A nanobody against ferrous iron transport protein A

The target is ferrous iron transport protein A from Alphaproteobacteria, possibly a single domain of it: MKLHELLPGRVARVRGVDPASTELEAKLREVGFSEGDEVEMLTRGPFGGRTLAVRLNRTIIALRAPEAALVEVEPV

The starting nanobody is: DVQLVESGGGLVNPGGSLRLSCAASGRTLSDDVVGWFRQAPGKEREFVVAIFDDGGTFDAVSLEGRFTISRDNAKNTVYLQINSLRPEDTAVYYCASGKMRRIDEGTAIIRFDYWGQGTLVTVSS

A model of the two together, with the target as the first chain:
Amino acid sequence: MKLHELLPGRVARVRGVDPASTELEAKLREVGFSEGDEVEMLTRGPFGGRTLAVRLNRTIIALRAPEAALVEVEPV
Amino acid sequence: DVQLVESGGGLVNPGGSLRLSCAASGRTLSDDVVGWFRQAPGKEREFVVAIFDDGGTFDAVSLEGRFTISRDNAKNTVYLQINSLRPEDTAVYYCASGKMRRIDEGTAIIRFDYWGQGTLVTVSS
């Protein structure tokens, strides 16, 4: 499933990042998404409703839903 | 030396309220993003609520607005007000602080580099 589809309070494991856009993939890797890492959905609207907030290890990441759709996750 | 010290935990009846404090030394919290996390026995640490350096806040939607964060910059202290306590809120509550780094207009990273030792909240069942 895609990261933006994860319901608030749910935890998943990162399985990959869509390589179709080299620039967007590089951004998501710089932000910290790596295969095998745990991610927790926190909320779907901290900055105006189309931004997601997730916990990735000791980091909170805010990003827009279309970019989160490039992150493949597996529910734990 | 940076130190965050939580206080205000204790035993409370269901439906009650508590106010937790997080006092800092060696770091000025008004420049930070400050968050509250909790860890129930046998569970992973989970996010509760955070306050940004501009005063904006956000919380985990699953907590239904029962948790309110505030900051007193003159005392270098952040508070967590917990209302309508339920047995499932029993946990060690941690204060954490860090900086927000904006990557671009729609993307930001908050790294919580400083953590307190926690304060225990027990809600009787």

The site centers on a target strand that includes Ile60, Ile61 and Ala62. Around it lie Leu42 and Thr43, a loop carrying Pro46 and Phe47, and charged residues such as Lys27, Glu30, Arg58 and Arg64. Numbering is sequential along each chain, without an antibody numbering scheme. All structures and outcomes here are computed, with each effect judged by comparing predicted interfaces, and nothing is measured. Each candidate is built on the best design so far and compared with it.

What happens on swapping binder Ile110 to Pro, when this CDR3 residue lies against target Ile60 and shares a backbone hydrogen bond with it? The candidate ranks far lower, and the complex can no longer be placed reliably. Proline lacks a backbone NH and restricts the chain, which probably disrupts pairing with the target strand.

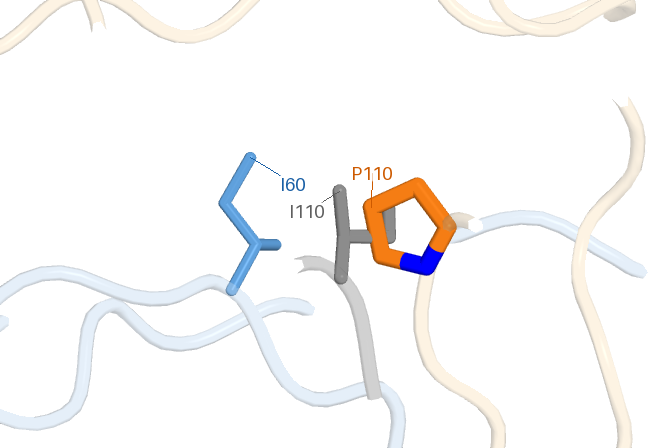
Ile110 to Pro beside target Ile60, with the old side chain gray, the new one orange and the target blue. In every panel, a dashed line is a polar contact in that particular model; the text goes by what most predictions agree on, which may be fewer bonds.

How does the binder fare with Thr107 to Ser plus Ile110 to Leu, given that Thr107 rests on target Lys27 and hydrogen-bonds to Lys27 and Glu67? The pair is computed to be highly unfavorable, and the binding arrangement becomes uncertain. Serine keeps the hydroxyl but drops a methyl, while leucine moves the branch point, so either could loosen the fit.

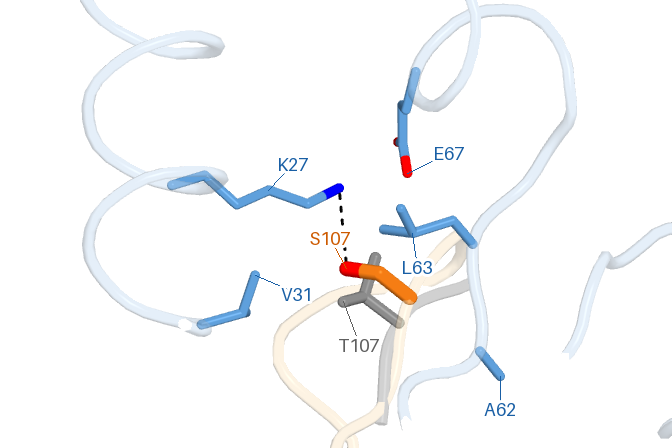
Thr107 to Ser, with target Lys27 and Glu67 among the residues drawn.

What about longer side chains at those same contacts, Thr107 to Gln and Ile110 to Met? This candidate also ranks far lower, with no dependable placement. Both original residues branch next to the backbone, and losing that stiffness may matter, although the two effects cannot be separated.

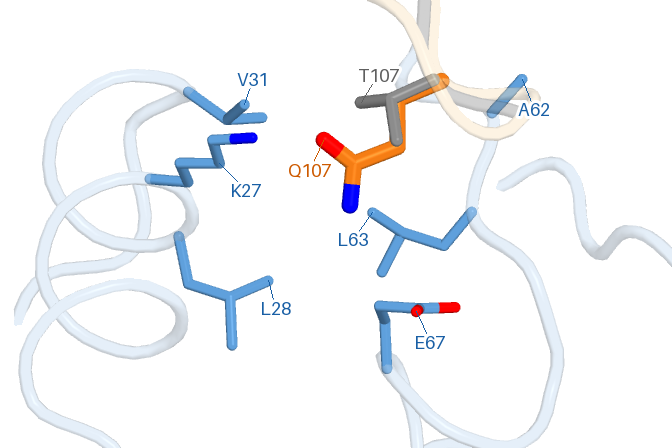
Thr107 to Gln near target Lys27, Leu28 and Glu67.

Binder Arg101 in CDR3 forms a salt bridge with target Glu30, so what follows from Arg101 to Gly? The swap is predicted to destabilize the complex. Glycine has no lasting contact with the target, and the missing charge pair is the likely cost.

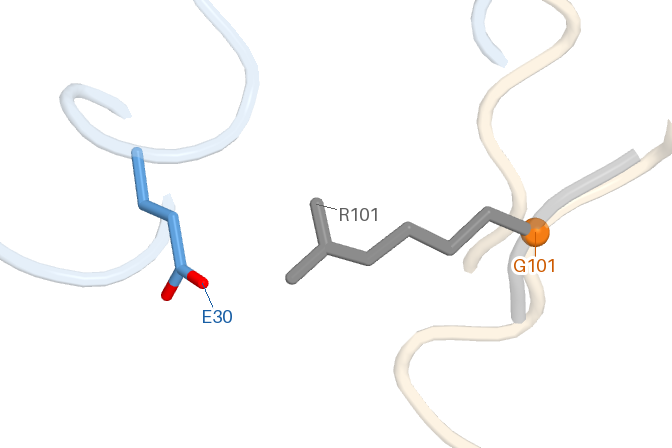
Arg101 to Gly and target Glu30.

What does Ile110 to Leu do alone, at the binder's contact with target Ile60? It ranks lower, though the complex still takes shape. Leucine keeps both the hydrogen bond and the side-chain contact, but binder Phe52 loses target Phe47. Isoleucine's shape may position the loop better, and the milder loss suggests that Ser107 added to the earlier pair's drop.

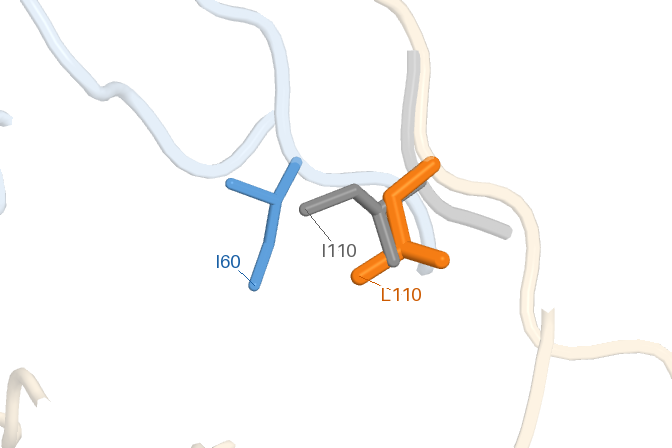
Ile110 to Leu next to target Ile60.

Binder Phe112 in CDR3 covers target Ile60 and makes a backbone hydrogen bond with target Arg58, so how does Phe112 to Glu compare? It is computed to be unfavorable. Despite the nearby arginine, glutamate finds no stable partner, and although binder Phe58 gains target Thr43, both original contacts go. A charged group is probably a poor substitute for a ring against isoleucine.

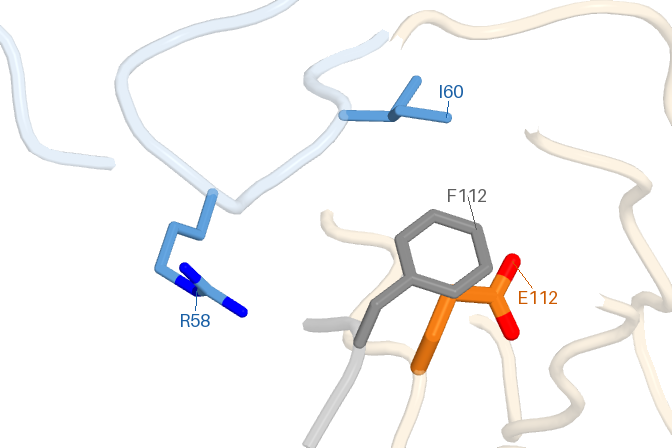
Phe112 to Glu with target Arg58 and Ile60.

What comes of Ala108 to Tyr, at a CDR3 position that hydrogen-bonds through its backbone to target Ala62? The ranking is essentially unchanged, and alanine stays. Tyrosine preserves the bond and leans on target Phe47 and Ala62, while binder Ile109 loses target Ile61. The gain and loss may cancel.

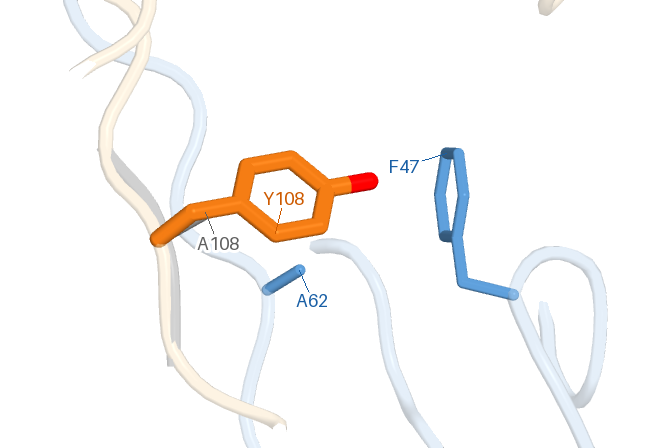
Ala108 to Tyr beside target Phe47 and Ala62.

Binder Gly106 in CDR3 only grazes target Thr51, Ala62, Leu63 and Arg64, so what is the effect of Gly106 to Tyr? The candidate ranks about level and is not kept. The ring rests on Arg64, and binder Phe58 gains target Leu42, Thr43 and Ala53. Binder Thr107 loses its hydrogen bond to target Glu67, however, perhaps offsetting the added packing.

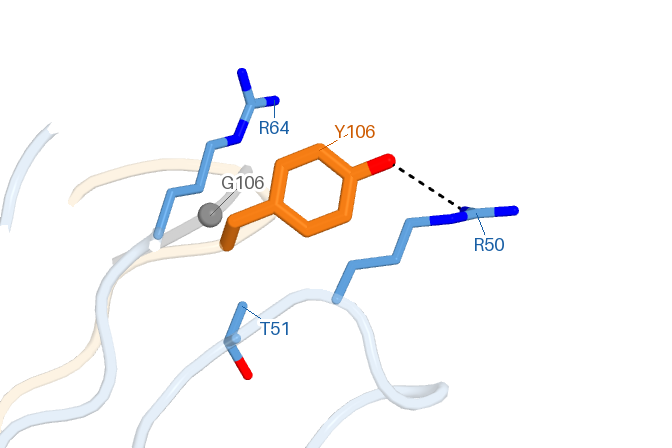
Gly106 to Tyr near target Arg50, Thr51 and Arg64.

How does Gly56 to Arg turn out, at a CDR2 position with no consistent target contact? It is predicted to stabilize the complex, and this becomes the best design so far. Arginine only brushes target Pro46 and Phe47. Its long side chain could favor the aromatic ring, but such light contact does not fully explain the gain.

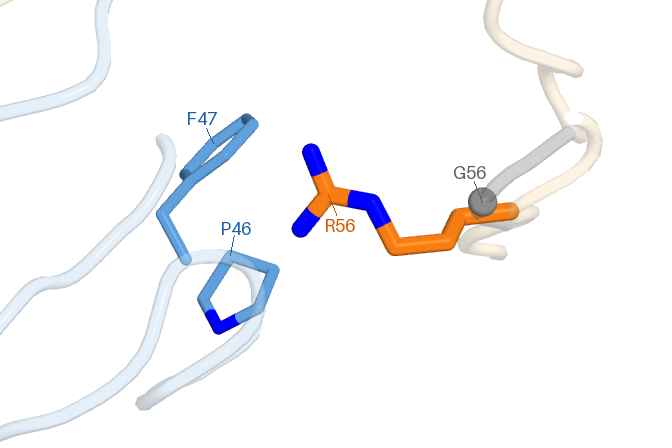
Gly56 to Arg with target Pro46 and Phe47.

Binder Phe58 in CDR2 sits against target Ile60, so what does the added hydroxyl of Phe58 to Tyr do? The candidate ranks lower. Tyrosine holds no steady contact, binder Phe52 loses target Phe47, and binder Val61 loses target Thr43. A polar tip probably fits badly in this largely nonpolar patch and shifts the neighbors.

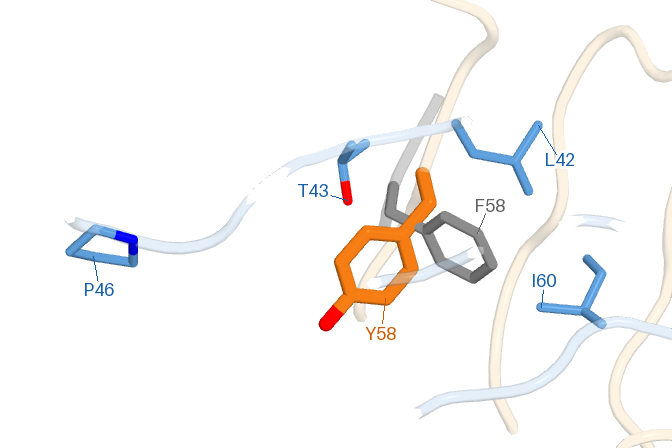
Phe58 to Tyr among target Leu42, Thr43, Pro46 and Ile60.

What results from Asp59 to Glu, where CDR2 just skims target Leu42 and Thr43? The swap is computed to be neutral and is left out. Glutamate has the same charge and the same marginal contacts, so the extra length seems to matter little.

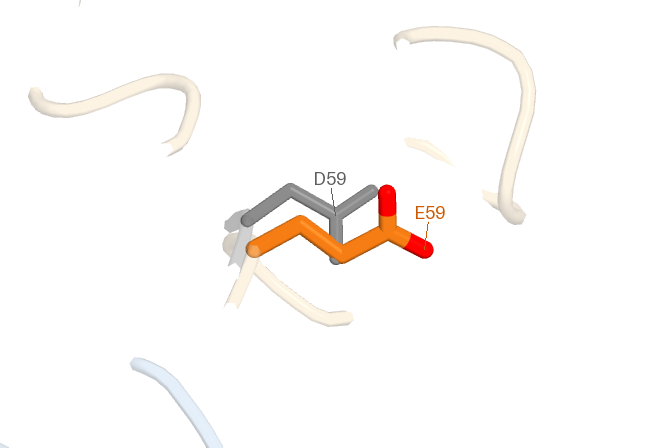
Asp59 to Glu, with no target residue close enough to be drawn.

Binder Phe52 in CDR2 meets target Phe47, so how is Phe52 to Tyr received? It is computed to be unfavorable. The new ring still meets Phe47, leaving the loss unexplained by contacts, though partly burying a hydroxyl could carry a cost.

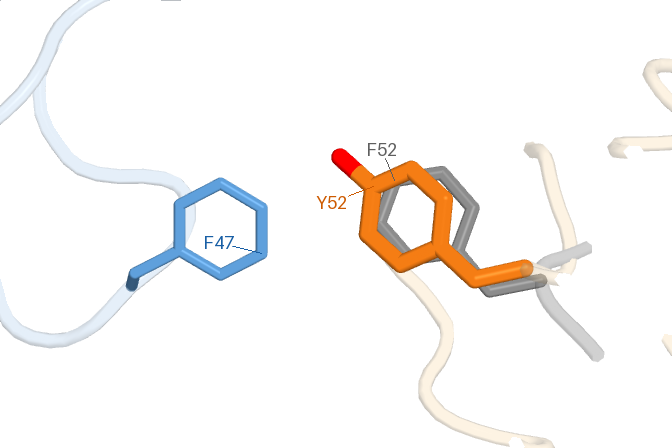
Phe52 to Tyr against target Phe47.

What is the effect of Glu105 to Gln, which removes a CDR3 charge at the fringe of target Arg64? The ranking hardly moves, and glutamate remains. Glutamine touches Arg64 just as lightly, suggesting that this charge contributes little.

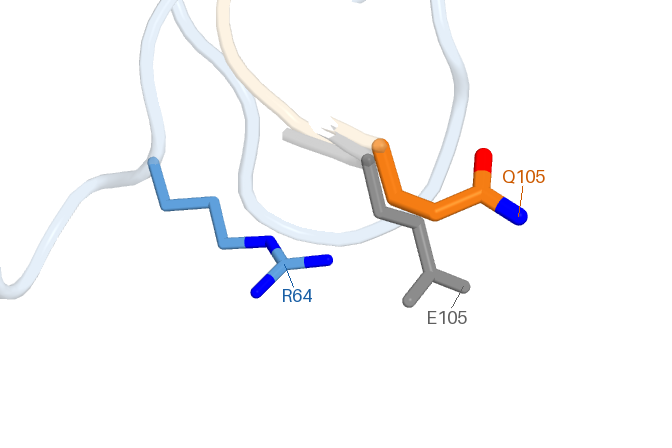
Glu105 to Gln near target Arg64.

With binder Phe112 still lying on target Ile60, what does Phe112 to Pro bring? The swap is predicted to destabilize the complex. Proline gives up Ile60 and scarcely reaches target Arg58, which binder Trp115 also stops contacting. As with glutamate, losing the broad nonpolar ring is a plausible cause.

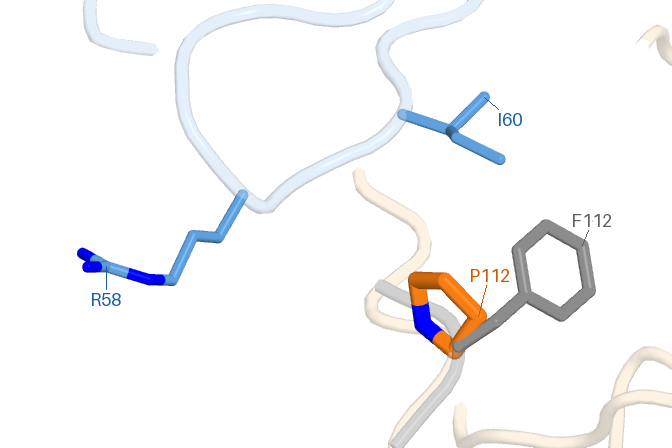
Phe112 to Pro with target Arg58 and Ile60, the old binder laid onto the new pose.

How does Ala108 to Trp fare at the binder's backbone link to target Ala62? It ranks higher and joins Arg56 in the best design so far. Tryptophan retains the hydrogen bond and spreads over target Pro46, Phe47, Ile60 and Ala62. Its larger ring system probably fills this space better than tyrosine does, although tyrosine was tried without Arg56.

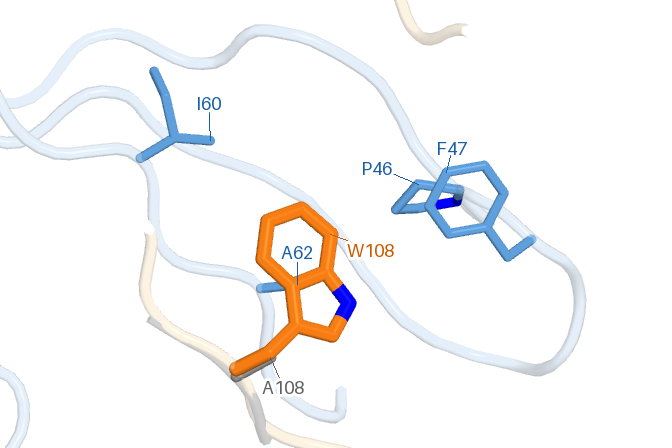
Ala108 to Trp among target Pro46, Phe47, Ile60 and Ala62.

What happens with Gly106 to Leu plus Ile109 to Val, where the glycine lightly touches the target from Thr51 to Arg64 and the isoleucine rests on target Val31 and Ile61? The pair is computed to be favorable, and both swaps are kept. Leucine settles against Thr51 and Arg64, and valine holds both of isoleucine's contacts. Binder Thr107 gains packing with target Leu63 and a hydrogen bond to Arg64. The loop may sit more snugly, but neither swap can be credited alone.

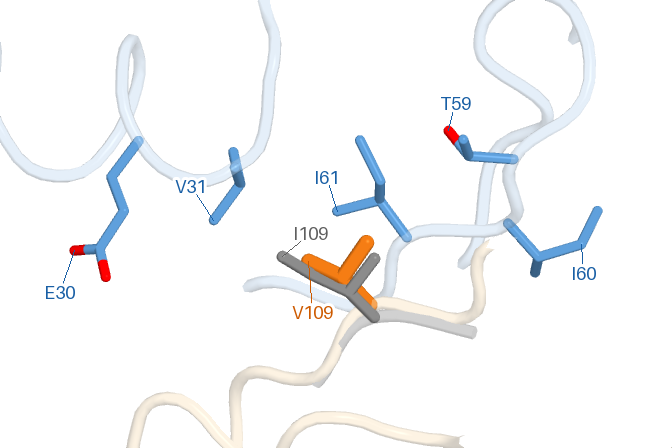
Ile109 to Val, with target Val31 and Ile61 among the residues drawn.

The best design overall carries Gly56 to Arg, Gly106 to Leu, Ala108 to Trp and Ile109 to Val. It ranks far higher than the start, and its interface is predicted with confidence: DVQLVESGGGLVNPGGSLRLSCAASGRTLSDDVVGWFRQAPGKEREFVVAIFDDGRTFDAVSLEGRFTISRDNAKNTVYLQINSLRPEDTAVYYCASGKMRRIDELTWVIRFDYWGQGTLVTVSS

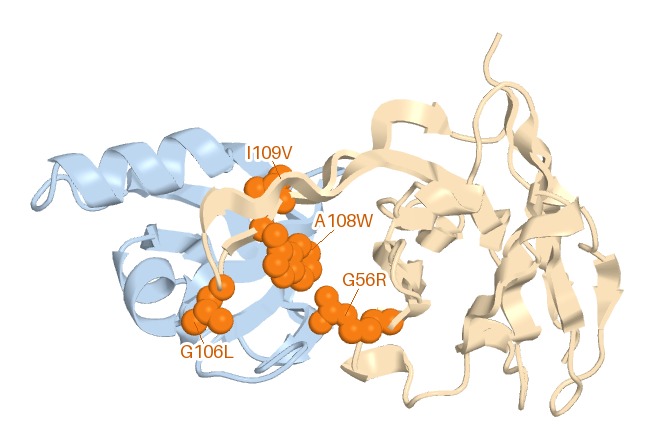
The whole final complex, with the target pale blue, the binder pale orange and the side chains that differ from the start as orange spheres.

For this target, the predictions favor a CDR3 that pairs with the exposed strand, through backbone bonds from binder position 108 to target Ala62 and from 110 to target Ile60. They favor isoleucine at 110, tryptophan at 108 reaching target Phe47, and a branched nonpolar residue at 109 over target Val31 and Ile61, with Val109 and Leu106 supported as a pair.

Around that core, the predictions favor binder phenylalanines at 52, 58 and 112 against the nonpolar surface that includes target Phe47 and Ile60. They also favor Arg56 beside target Phe47, Arg101 paired with target Glu30, and probably Thr107 beside target Lys27. Conservative swaps at binder positions 59 and 105 make little computed difference. The changes to avoid are proline at 110 or 112, leucine at 110, glutamate at 112, tyrosine at 52 or 58, loss of the arginine at 101, and replacing Thr107 and Ile110 together.